# Mutating a nanobody against bacterial methionine–tRNA ligase

Target sequence: MKNNEEMLKKFPTMKSQGSAKNEANNVAQTAAAAPAETAKVDFSNVKVEPLFEEEVDFDTFSKSDFRAVKVKECVAVPKSKKLLQFTLDDGTGTDRTILSGIHSYYEPEELVGKTLIAITNLPPRKMMGIESCGMLLSAVNNLKDSEDEELHLLMVDNHIPAGAKLY

Starting nanobody (VHH): QVQLQESGGGLVQAGGSLRLSCAASGSGFRIKVMGWYRQAPGKEREQVAGITSDGSTNYADSVKGRFTISRDNDTVYLQMNSLKPEDTAVYYCAARARDRYISLETDYYWGQGTQVTVSS

The two are predicted to dock like this:
């Protein structure tokens, strides 16, 4: 279950009042999927927030160390329904541990062997007695008819080795 | 974690007004929905009002026309007018938020509550 719909029912939500009107943004004719297998992913129920941050100088941006990392192991964290613990190859020869609260969207088995994108130089953060070193990057679709989200880990194919730096 | 701090509760005469405030604090979170719930002695906690990040609002029928929810960034307010003795309850701030550092899916966070007592 990707979103906790039961919890949403217990909290005041405007999903039906604000977004349920099927806003005019769904009026555009979808590009015909003449190649049937290339059926266009339908984004008509996705809300894009006006969230652009202020400019950041390039020197500040360049301090962030973004790397490709390969999932060696992934397990659910004991006593947590939400946390996955990743053991990652970051190209250094020493395994990197990152925790991520994405269990609602992914089962551990489907992630082993995947190549993900991480920021590797955040200060460590301890959670459930485990030290997490970095953050896995995701993109999130915000849905119009609710405050529900659809989270997708950023992945690269296996032509990029663990530890490859992003530019 | 998100921390929610309510203020503005107290004792007020029937027909009076109070304004509750709730500030969310903590770095690395995104607040999606904020709202107010209340619990009177011996009763279940009930929702009172909610407000989304885009400003859409919802109210319980029992408070429509008397209460107004508003939001300024990560602070939510509840203006309570024409108060009645049945409005007596502990009022809780609630938020649905995402912890951005660990990509934790939205969870519910609750304040500690502020007492509102309406005397007849």
């Amino acid at each position: 279950m990707k979103n906790n719909e039961e919890m949403l029912k217990k909290f005041p939500t405007m999903k039906s009042q604000g977004s349920a009107k099927n806003e005019a943004n769904n009026v555009a004719q979808t590009a015909a999927a003449a190649p049937a297998e290339t059926a266009k992913v339908d984004f008509s129920n996705v809300k894009v927030e006006p969230l652009f941050e202020e400019e950041v100088d390039f020197d500040t941006f360049s301090k962030s160390d973004f790397r490709a990392v390969k999932v060696k192991e992934c397990v659910a964290v004991p006593k947590s329904k939400k946390l996955l613990q990743f053991t990652l190859d970051d190209g250094t020869g020493t395994d990197r541990t990152i925790l991520s609260g994405i269990h609602s969207y992914y089962e551990p088995e489907e992630l082993v062997g995947k190549t993900l994108i991480a920021i590797t130089n955040l200060p460590p953060r301890k959670m459930m007695g485990i030290e997490s070193c970095g953050m896995l990057l995701s993109a999130v679709n915000n849905l119009k008819d609710s405050e529900d989200e659809e989270l997708h880990l950023l992945m690269v194919d296996n032509h990029i080795p663990a530890g490859a730096k992003l530019y | 974690q998100v921390q929610l701090q309510e203020s503005g509760g107290g004792l007020v005469q029937a027909g009076g007004s109070l304004r509750l405030s709730c500030a969310a604090s903590g770095s690395g979170f995104r607040i999606k929905v904020m709202g107010w719930y209340r619990q009177a002695p011996g009763k279940e906690r009930e929702q009172v009002a909610g407000i989304t990040s885009d400003g859409s609002t919802n109210y319980a029928d029992s408070v429509k026309g008397r209460f107004t929810i508003s939001r300024d960034n990560d602070t939510v307010y509840l203006q309570m007018n024409s108060l009645k003795p049945e409005d007596t309850a502990v009022y809780y701030c609630a938020a649905r938020a995402r912890d951005r550092y660990i990509s934790l899916e939205t969870d519910y966070y609750w304040g500690q509550g502020t007492q509102v007592t309406v005397s007849s």

At the starting site on the ligase, the nanobody's CDR3 lay across target Lys82, Gly101, Tyr105, Arg125 and Met127. Basic CDR1 side chains faced the target's acidic Glu49, Glu147 and Glu149, while the framework met target Phe11 and Pro12. Residues are numbered sequentially along each chain, not by an antibody scheme.

Nothing was tested in a laboratory: all structures and effects on binding are a model's predictions.

## D99Y

The CDR3 mutation D99Y was inferior to the starting design by the score. Binder Asp99 had formed a salt bridge with target Arg125, and with tyrosine the complex could not be modelled reliably. A bulky, neutral ring probably could not replace that charge pairing.

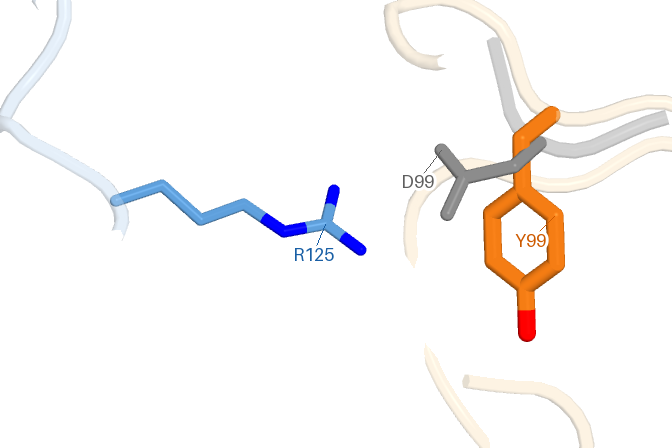
D99Y laid onto the earlier pose near target Arg125, with the old side chain gray, the new one orange and the target blue. Each close-up shows one of several predicted models, with close polar atoms joined by dashes; the discussion ignores those that don't recur across predictions.

## R96K+D107I

R96K+D107I scored about level with the start and was not kept. Binder Arg96 had hydrogen-bonded to the backbone of target Glu147, whereas lysine formed a salt bridge with that residue. Binder Ile107 gave up the aspartate's salt bridge to target Lys82. The pose shifted, and gains and losses may have cancelled.

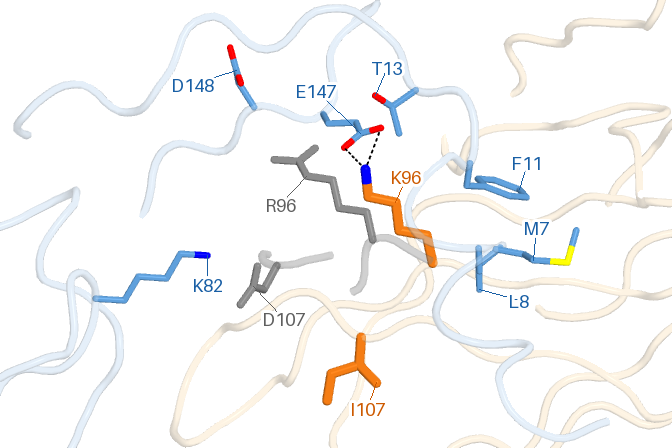
R96K+D107I with target residues including Phe11, Lys82 and Glu147.

## A94M

A94M left the score essentially unchanged, so the starting design stayed. Binder Ala94 had rested against target Phe11, but the longer methionine found no lasting partner. Binder Glu105 meanwhile traded contacts with target Gly101 and Tyr105 for a possibly compensating salt bridge to Lys82.

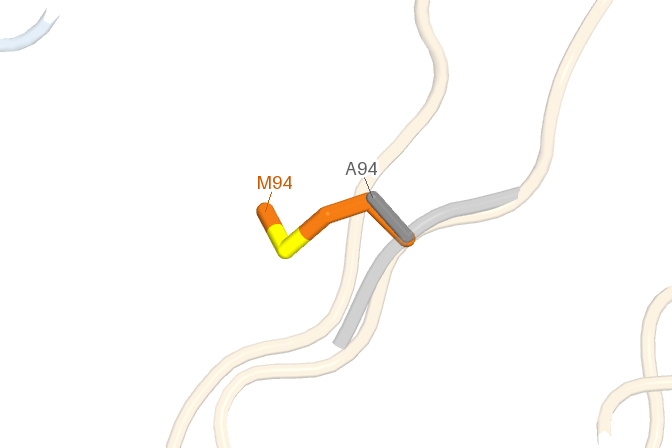
A94M, with the old binder laid onto the new pose and no target residue close enough to draw.

## A94N+E105T

By the score, A94N+E105T was inferior to the start. Binder Ala94 had touched target Phe11, while binder Glu105 had hydrogen-bonded to target Gly101 and Ser104 and leaned on Tyr105. The candidate had no dependable pose, and either the polar asparagine or the shorter, branched threonine could have been responsible.

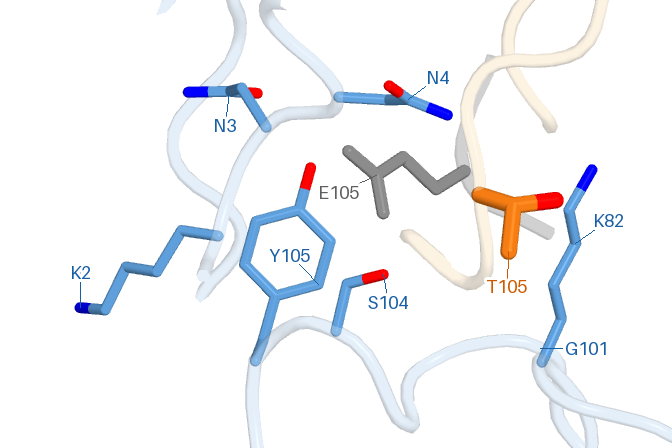
E105T laid onto the earlier pose, with target residues including Gly101, Ser104 and Tyr105.

## K32H

K32H, in CDR1, proved inferior to the starting design by the score. Binder Lys32 had made a salt bridge with target Glu149 and a hydrogen bond to the backbone of Glu147. Histidine, shorter and mostly uncharged, probably served this acidic patch less well, and the binder's placement became uncertain.

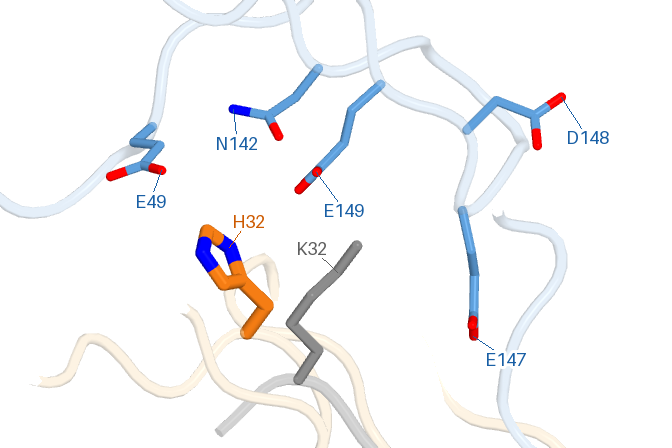
K32H with target Glu49, Asn142, Glu147, Asp148 and Glu149.

## Y101Q

The CDR3 mutation Y101Q was superior by the score and gave the best design so far. Binder Tyr101 had lain against target Arg125 alone. In a shifted pose, glutamine hydrogen-bonded to that arginine and also fitted against target Leu122 and Met135. A slim, flexible amide seemed to suit this partly polar, partly hydrophobic spot better than a ring.

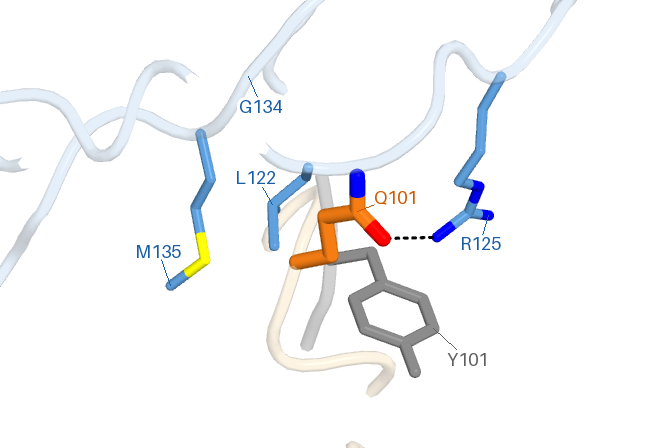
Y101Q with target Leu122, Arg125, Gly134 and Met135.

## I102D

Added to the Y101Q design, I102D was far inferior by the score. Binder Ile102 had pressed against target Met127 while its backbone bonded to that of target Gly101. No convincing pose emerged with aspartate, plausibly because burying a charge against methionine is costly.

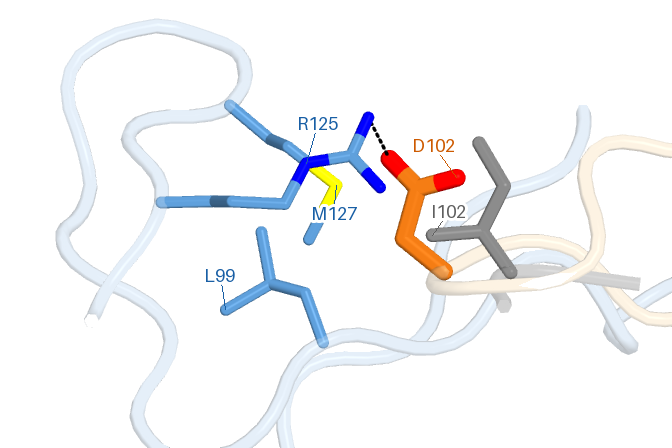
I102D with target Leu99, Arg125 and Met127.

## V33A+R96L

The score rated V33A+R96L far inferior to the Y101Q design. Binder Val33 had contacted target Phe11 and Glu147, while binder Arg96 by now had no stable partner. The new alanine met target Met14, which the leucine only grazed. As the pose moved, binder Leu104 lost target Lys82 and Gly101, suggesting a wider disruption that could not be assigned to either mutation alone.

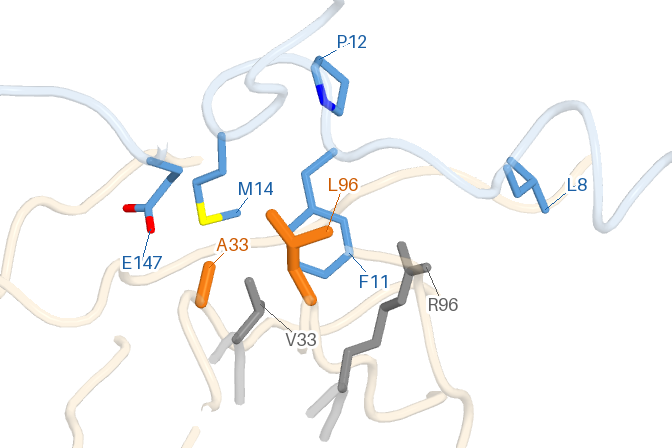
V33A+R96L with target residues including Phe11, Met14 and Glu147.

## D54G

With D54G in CDR2, the candidate was superior by the score, making Y101Q+D54G the best design so far. Binder Asp54 had hydrogen-bonded to the backbone of target Asp145, but also sat near its negative charge. Glycine merely brushed target Lys47 and Asn142 through Lys144.

The pose adjusted: binder Ser53 gained a hydrogen bond to target Asn142, and binder Arg30 left target Glu49 and reached Val140. Relief of repulsion, or added backbone freedom, may explain the gain.

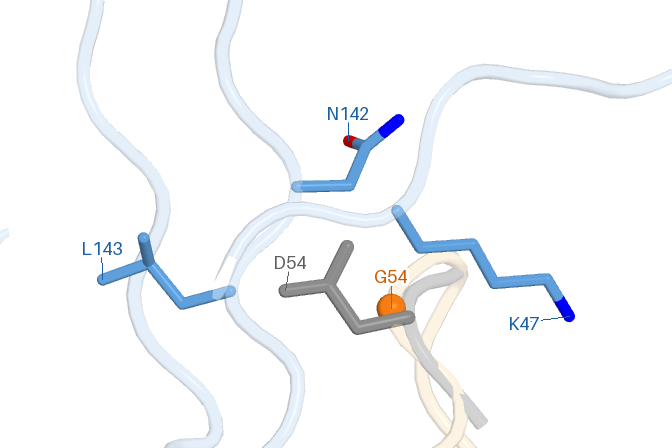
D54G, with the old binder laid onto the new pose near target Lys47, Asn142 and Leu143.

## R30E+L104F

R30E+L104F came out far inferior to Y101Q+D54G by the score. Binder Arg30 had formed a salt bridge with target Glu149, and glutamate put a like charge there. Binder Leu104 had nestled against target Lys82, Leu83 and Gly101; in a changed pose, phenylalanine lay against target Tyr105, Val140, Glu149 and Leu151. Repulsion was a plausible cause, but the larger ring may also have contributed.

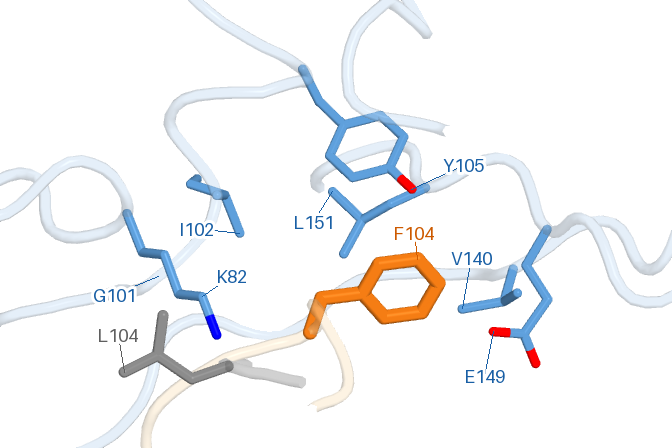
L104F with target residues including Gly101, Tyr105, Val140, Glu149 and Leu151.

## Q101E

By the score, Q101E was far inferior to the best design so far. Binder Gln101 had sat against target Leu122, Arg125 and Met135, and the similarly shaped glutamate yielded no trustworthy pose. An acid might look attractive beside arginine, but stripping water from it next to leucine and methionine may have cost more.

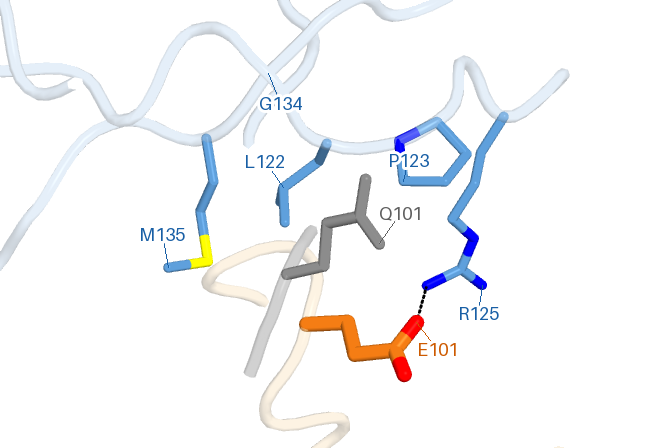
Q101E with target residues including Leu122, Arg125 and Met135.

## Q101W+L104I

The candidate Q101W+L104I was inferior to Y101Q+D54G by the score. Binder Trp101 kept the glutamine's neighbours and added target Pro123, while binder Ile104 retained the leucine's partners. Binder Arg98 lost a hydrogen bond to the backbone of target Gly101, but otherwise the contacts did little to explain the decline.

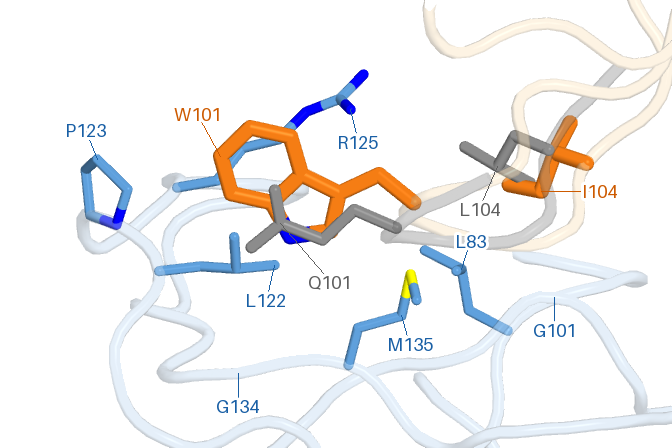
Q101W+L104I with target residues including Leu83, Gly101, Pro123 and Arg125.

## D99Y on Y101Q+D54G

In this background, D99Y was far inferior by the score. Binder Asp99 had still been paired with target Arg125, and tyrosine again left the pose unresolved. The repeat strengthened the inference that a small acid suited this position.

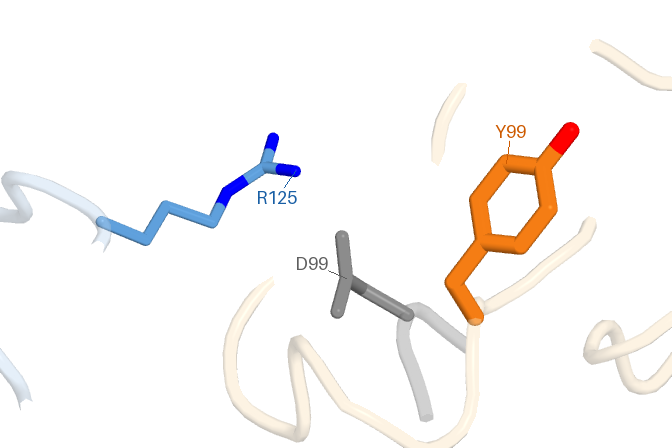
D99Y with target Arg125.

## G35R

G35R was on a par with the best design so far by the score and was not carried forward. Binder Gly35 had made no persistent contact, whereas arginine formed a salt bridge with target Glu147. The pose shifted and binder Tyr108 lost target Leu8, perhaps offsetting the new pairing.

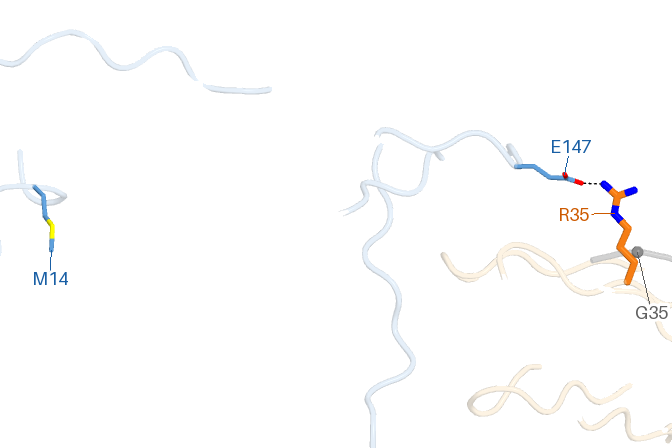
G35R with target Met14 and Glu147.

## S53R+Y108L

S53R+Y108L was superior to Y101Q+D54G by the score, and both mutations were kept. Binder Ser53 had hydrogen-bonded to target Asn142; arginine lay against that residue and formed a salt bridge with target Glu49. Binder Leu108 preserved the tyrosine's contact with target Leu8 and added Met14.

Elsewhere, binder Arg30 gained a hydrogen bond to target Asn142, and binder Gln101 another to the backbone of target Pro123. Charge pairing and hydrophobic fit could each have helped, but neither mutation was tried alone.

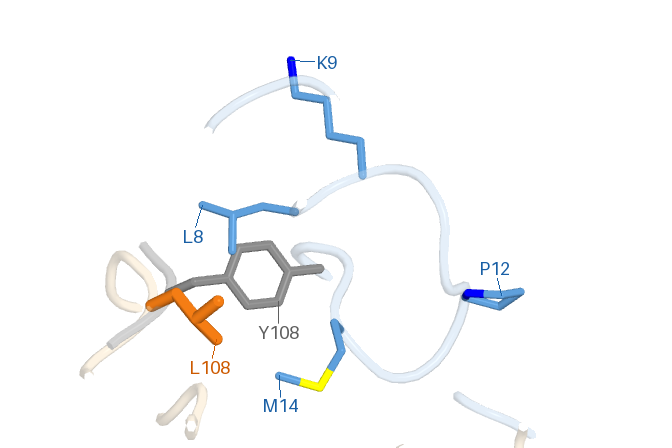
Y108L with target Leu8, Lys9, Pro12 and Met14.

## S53R+D54G+Y101Q+Y108L

The best design overall carried S53R+D54G+Y101Q+Y108L. It was far superior to the start by the score, and its interface was predicted with confidence.

Final sequence: QVQLQESGGGLVQAGGSLRLSCAASGSGFRIKVMGWYRQAPGKEREQVAGITRGGSTNYADSVKGRFTISRDNDTVYLQMNSLKPEDTAVYYCAARARDRQISLETDLYWGQGTQVTVSS

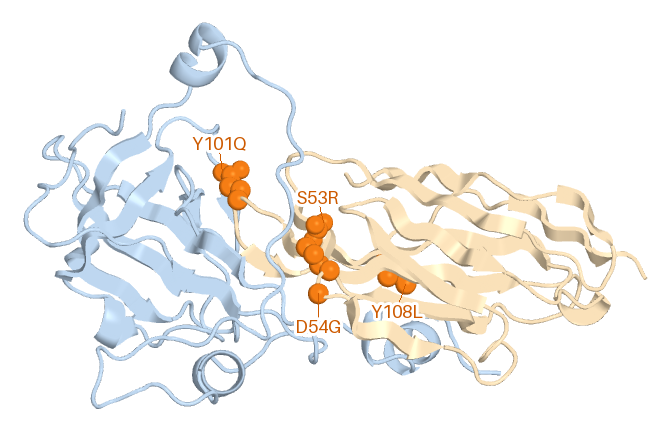
The whole final complex, with the target pale blue, the binder pale orange and the side chains changed by S53R+D54G+Y101Q+Y108L as orange spheres.

## What this target wants from a binder

In CDR3, the predictions favored an acid at binder position 99 for target Arg125, a neutral amide at 101 against target Leu122, Arg125 and Met135, and a hydrophobic residue at 102, whose backbone paired with target Gly101. The best design also had leucine at 104, against target Lys82 and Leu83, and at 108, against target Leu8 and Met14, although both positions were only changed in double mutants.

Facing the target's acidic loops, the predictions favored lysine at binder position 32 and glycine over aspartate at 54. Arginines at 30 and 53 fitted the same pattern, on evidence from paired mutations.

They disfavored acids at binder positions 101 and 102, and probably 30, along with tyrosine at 99 and histidine at 32. An added salt bridge or a larger contact surface did not by itself ensure better predicted binding.